# Side-chain swaps in a nanobody against a bacterial STAS/SEC14 domain-containing protein

Target, a bacterial STAS/SEC14 domain-containing protein: MDVEIDLESAIALVDVGEASSTTEIINAIEALLAHPDYVDGMDSIFDYSRCDFSKLSAENLKSVAHFLVPHLPRLAKRINLVVGRDLEYGLARMYGVYAEDIAPRERHIFRDIGSAREWFLSNKQA

Starting nanobody, numbered sequentially rather than by an antibody scheme: QVQLVESGGGLVQPGRSLRLSCAASGYTISNKLMAWYRQAPGKQRELVASIFGRDFFNYADSVKGRFTISRDNGKNTVYLQMNSLKPEDTAVYYCNVDDNKYWGQGTQVTVSS

The structures and binding effects below are plausible estimates from a structure prediction model, and none was measured.

## Round 1: L33->Y

The swap L33->Y, in the nanobody's CDR1, was predicted to be advantageous. Leucine had rested against target R93 and M94. Tyrosine kept those contacts and reached target V97, which the nanobody's framework residue L47 now met as well. Nanobody D98 lost its salt bridge to target R93, while nanobody K101 no longer sat near that like charge. The larger ring probably covered this helical surface more fully, and the design became the running best.

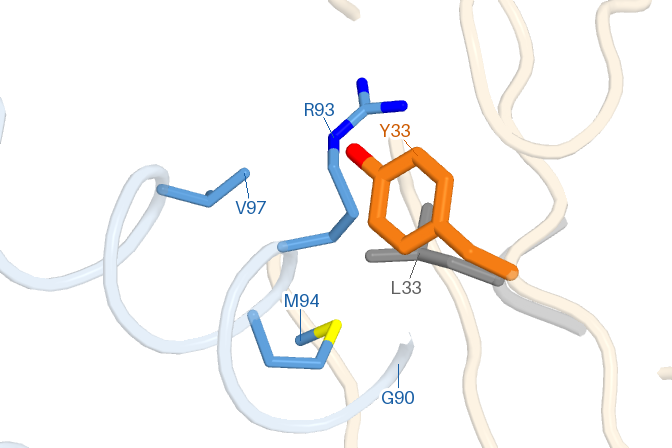
L33->Y beside target G90, R93, M94 and V97, with the old side chain in gray, the new one in orange and target residues in blue. Only one of the repeated predictions is pictured each time, with dashes for its possible hydrogen bonds; the description keeps to bonds found in a majority of the models.

## Round 2: D98->L

In CDR3, D98->L was predicted to be damaging. The aspartate in the running best only grazed target Y89 and R93, and leucine brushed Y89 alone. Nanobody K32 gained packing against target D86, but the greasy side chain found little to bury itself against. D98 stayed.

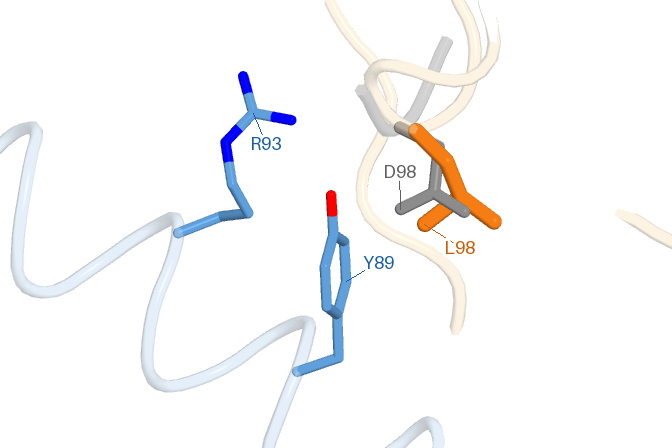
D98->L with target Y89 and R93.

## Round 3: D98->R

The prediction for D98->R was also damaging. Like aspartate, arginine made only glancing contact with target Y89 and R93, and the salt bridge between nanobody K32 and target D86 disappeared. That loss, along with a positive charge placed near the target's R93, may have been the cost. The swap was dropped.

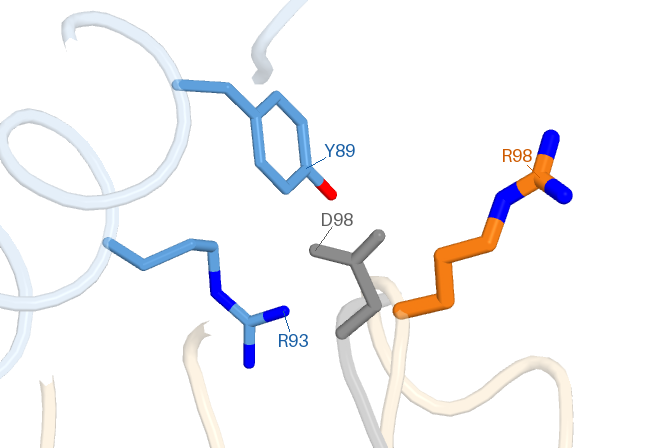
D98->R with target Y89 and R93.

## Round 4: D98->F

Placing an aromatic ring at the same position, D98->F, was predicted to be damaging. Phenylalanine skimmed target Y89 and R93 just as aspartate had, without settling against either. The contacts offered no clear explanation for the decline, and the running best still carried only L33->Y.

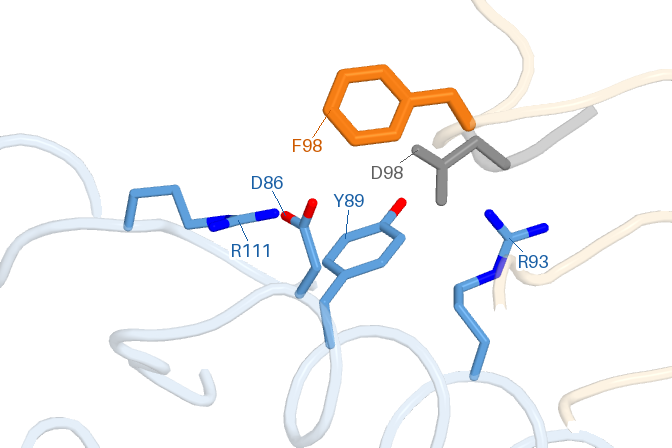
D98->F with target D86, Y89, R93 and R111.

## Round 5: D98->Q

D98->Q came out as advantageous in the prediction. Where aspartate had hardly reached the target, glutamine packed against target Y89, and its backbone formed a hydrogen bond to target R93. A longer, neutral side chain with a polar tip plausibly suited a spot where an aromatic ring lay among charged residues. Q98 joined Y33 in the running best.

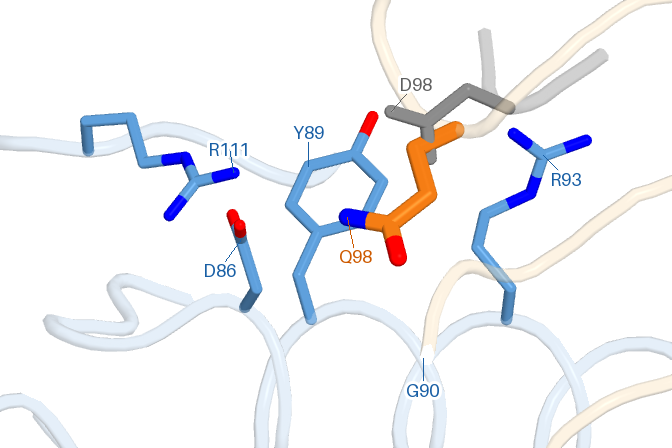
D98->Q with target D86, Y89, G90, R93 and R111.

## Round 6: F52->I

In CDR2, F52->I was predicted to be severely damaging. Phenylalanine had lain across target L87, G90, L91 and M94, and with isoleucine the model could not place the nanobody reliably. Glycine has no side chain, so G90 leaves a shallow hollow on the target helix. A flat ring probably fitted there in a way that a shorter, branched group could not. F52 was retained.

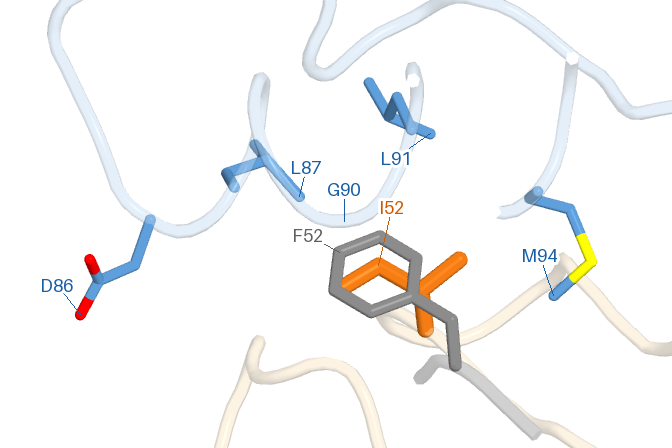
F52->I with target D86, L87, G90, L91 and M94.

## Round 7: Y33->G

Removing the CDR1 side chain with Y33->G was predicted to be highly damaging. Tyrosine had packed against target R93 and M94, whereas the glycine variant gave no trustworthy complex. Losing the ring presumably left a gap over these residues, and glycine may also have loosened the loop. The running best kept Y33.

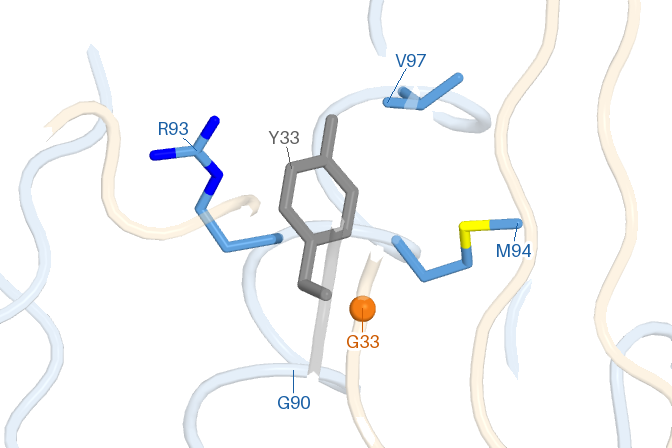
Y33->G with target G90, R93, M94 and V97.

## Round 8: N58->I

For N58->I, in CDR2, the predicted effect was strongly damaging. Asparagine had touched target V97 and Y98 in the running best, but isoleucine left the binding arrangement uncertain. Although those neighbors are largely hydrophobic, a side chain that branches close to the backbone may have been the wrong shape. The swap was discarded.

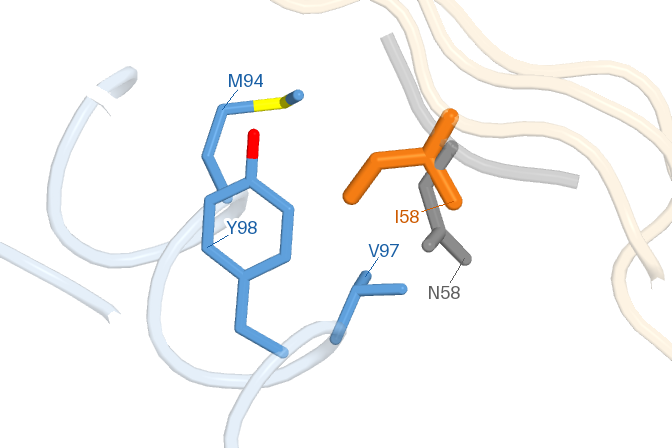
N58->I with target M94, V97 and Y98.

## Round 9: F52->S

F52->S was predicted to be very damaging as well. No dependable pose replaced the one in which phenylalanine covered target L87, G90, L91 and M94. Small, polar serine had little to offer that nonpolar patch. Together with the isoleucine result, this suggested that the position needed the ring's breadth as well as its hydrophobicity, and F52 remained.

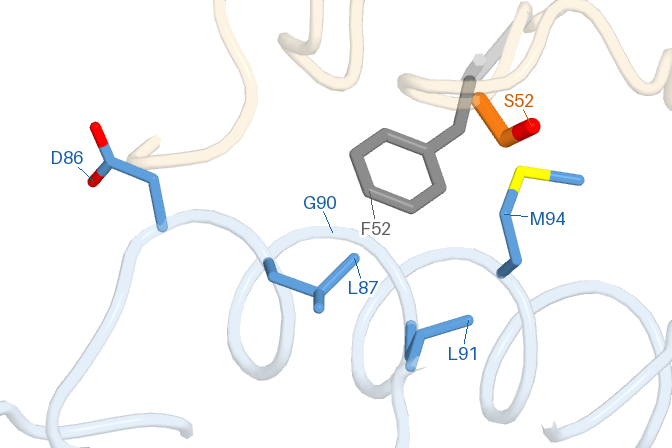
F52->S, with the variant laid onto the earlier design's pose, beside target D86, L87, G90, L91 and M94.

## Round 10: Q98->I

Back in CDR3, Q98->I was predicted to be heavily damaging. Glutamine had supplied packing on target Y89 and a backbone hydrogen bond to target R93, while isoleucine held no consistent contact with the target. Branching near the backbone may have shifted the loop, which would explain how a side-chain swap could cost a main-chain bond. Q98 was kept.

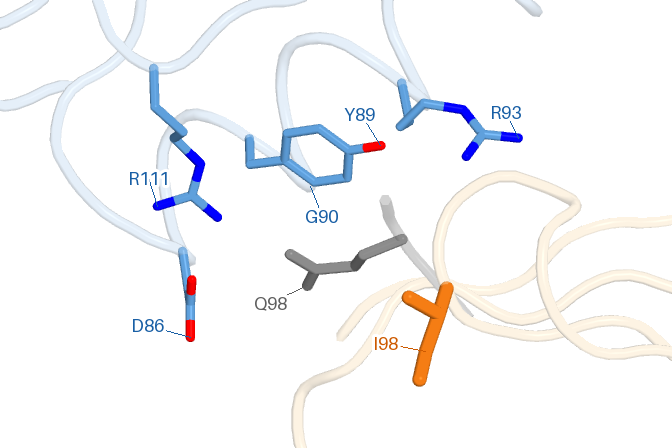
Q98->I with target D86, Y89, G90, R93 and R111.

## Round 11: N58->L

The model predicted N58->L to be severely damaging. The nanobody adopted a different pose, with leucine against target R93 and M94 instead of asparagine against V97 and Y98. These new contacts belonged to a rearranged complex and did not add to the existing interface. Like isoleucine, leucine seemed a poor fit for the original site, so N58 stayed.

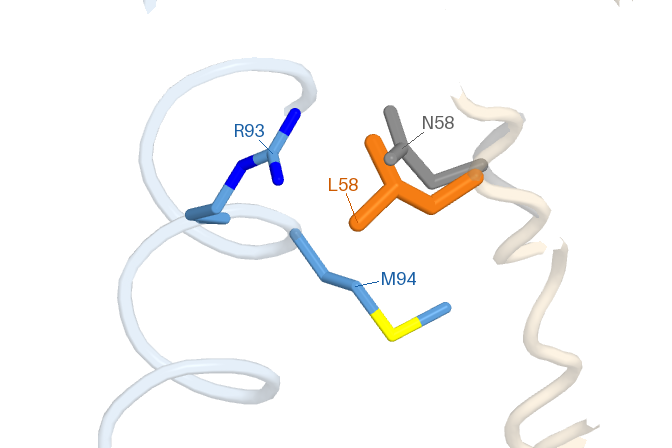
N58->L, with the old binder laid onto the new pose, beside target R93 and M94.

## Round 12: F56->G

Another CDR2 swap, F56->G, was predicted to be deeply damaging. Phenylalanine had occupied a site formed by target loop residue S57 and helix residues A58, L61, L91 and M94. With glycine, no credible docking emerged. Emptying this mostly hydrophobic site likely removed an important anchor, and the running best was unchanged.

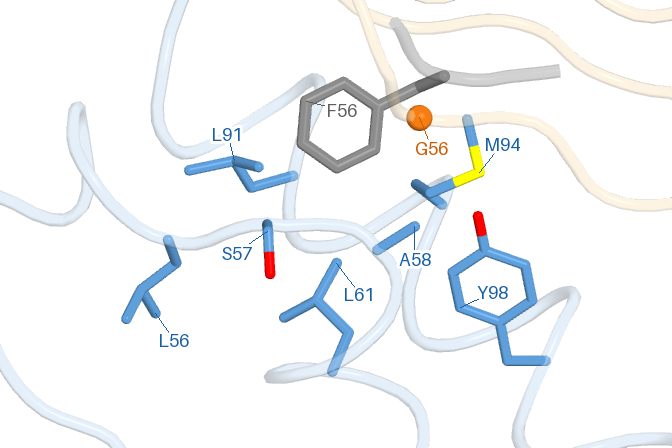
F56->G with target L56, S57, A58, L61, L91, M94 and Y98.

## Round 13: Y33->Q

A strongly damaging effect was predicted for Y33->Q. Tyrosine's packing on target R93 and M94 gave way to a complex that the model could not settle with confidence. Glutamine has length, but it is narrow and polar, and probably could not match the nonpolar surface that leucine or tyrosine presented. Y33 remained in place.

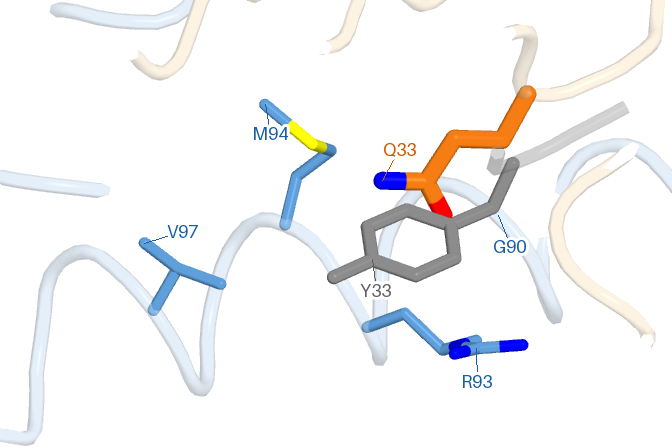
Y33->Q with target G90, R93, M94 and V97.

## Round 14: Q98->V

Q98->V was predicted to be highly damaging. Valine only brushed target Y89 and R93, giving up glutamine's packing and backbone hydrogen bond. The neighboring nanobody residue D99 gained a backbone hydrogen bond to target Y89, which did not make up the difference. As with isoleucine, a branched nonpolar group appeared ill suited here, and the swap was set aside.

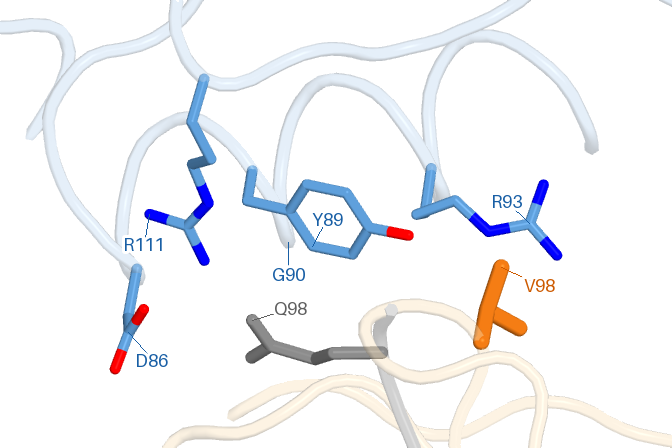
Q98->V with target D86, Y89, G90, R93 and R111.

## Round 15: F56->M

F56->M was predicted to be advantageous. Methionine met the same target residues as phenylalanine: S57, A58, L61, L91 and M94. Elsewhere, nanobody Y33 gained packing on target G90, and nanobody Q98 formed a hydrogen bond to the backbone of target D86. Nanobody N58 lost touch with target Y98, and nanobody D61 no longer lay near the like-charged target D101.

The flexible methionine may have filled the site while letting the whole nanobody seat more comfortably. This design, with Y33, M56 and Q98, became the running best.

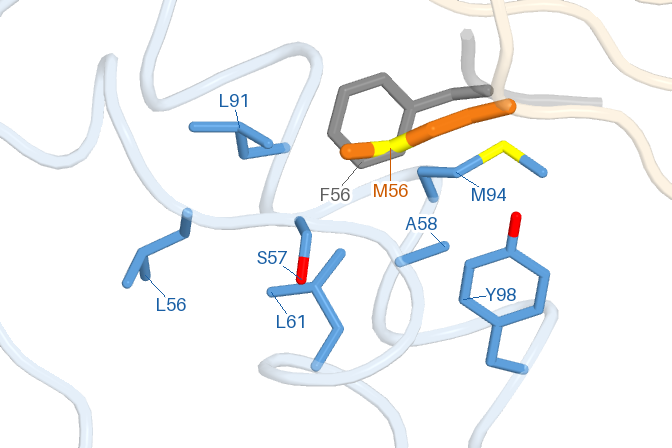
F56->M with target L56, S57, A58, L61, L91, M94 and Y98.

## Round 16: Y33->F

Y33->F was predicted to be tolerated, with essentially no change. Phenylalanine reproduced tyrosine's packing on target G90, R93, M94 and V97. This suggested that the ring did the work and the hydroxyl contributed little. With nothing gained, the running best kept tyrosine.

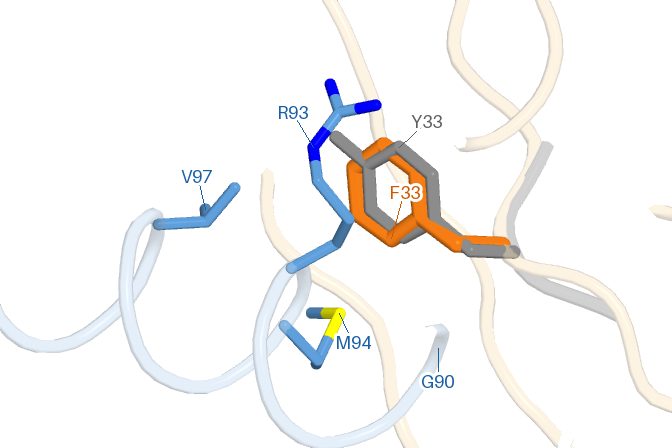
Y33->F with target G90, R93, M94 and V97.

## Round 17: N58->F

In the prediction, N58->F was tolerated, about level with the running best. Phenylalanine kept asparagine's contact with target V97 and added target Y98. However, nanobody Q98 lost its hydrogen bond to the backbone of target D86, and nanobody D99 lost its salt bridge to target R111, so gains and losses may have cancelled. The flat ring, like asparagine's flat amide, perhaps fitted where branched aliphatic groups had not. N58 was retained.

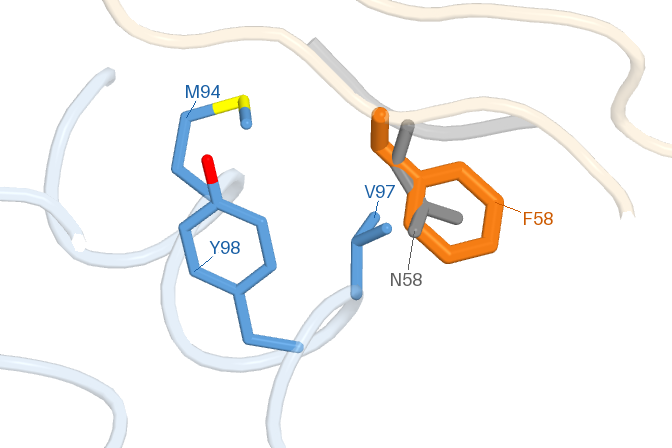
N58->F with target M94, V97 and Y98.

## The overall best design

The best design was the one from round 15, combining L33->Y, D98->Q and F56->M. It was predicted to bind far better than the starting nanobody, and its interface was modelled with confidence.

Final sequence: QVQLVESGGGLVQPGRSLRLSCAASGYTISNKYMAWYRQAPGKQRELVASIFGRDMFNYADSVKGRFTISRDNGKNTVYLQMNSLKPEDTAVYYCNVQDNKYWGQGTQVTVSS

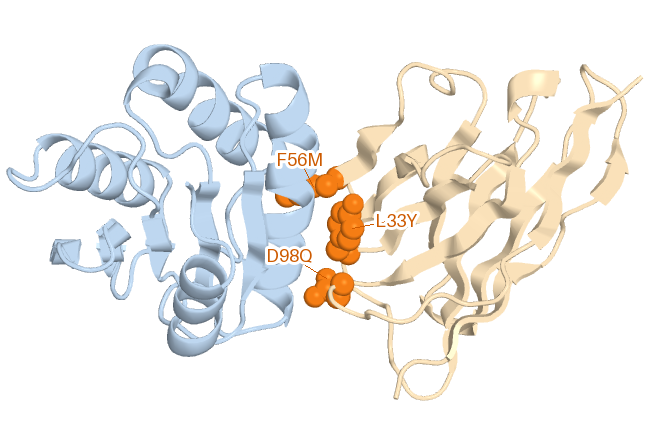
The whole final complex, with the target in pale blue, the nanobody in pale orange and the side chains that differ from the start as orange spheres.

## What this target wants from a binder

The predictions favored broad nonpolar coverage of the target's helical face from L87 to V97, with target M94 at the center. Nanobody position 52 did best with phenylalanine over target G90 and its neighbors. Position 33 favored an aromatic ring, tyrosine or phenylalanine, over target R93, M94 and V97. Position 56 needed a sizeable hydrophobic group between target A58, L61 and L91, where methionine outdid phenylalanine. Nanobody position 58 accepted asparagine or phenylalanine beside target V97.

At the polar edge, the predictions favored glutamine at nanobody position 98, which packed on target Y89 and hydrogen-bonded to target D86 and R93. The final model also showed nanobody D99 paired with target R111 and framework Y37 hydrogen-bonded to target R93, though neither position was varied.

The choices to avoid, by these predictions, were glycine at nanobody positions 33 and 56, glutamine at 33, isoleucine or serine at 52, leucine or isoleucine at 58, and hydrophobic residues or arginine at 98. Added hydrophobicity alone was not enough, and the favored side chains appeared to be those whose shape and polarity matched their own patch of the target.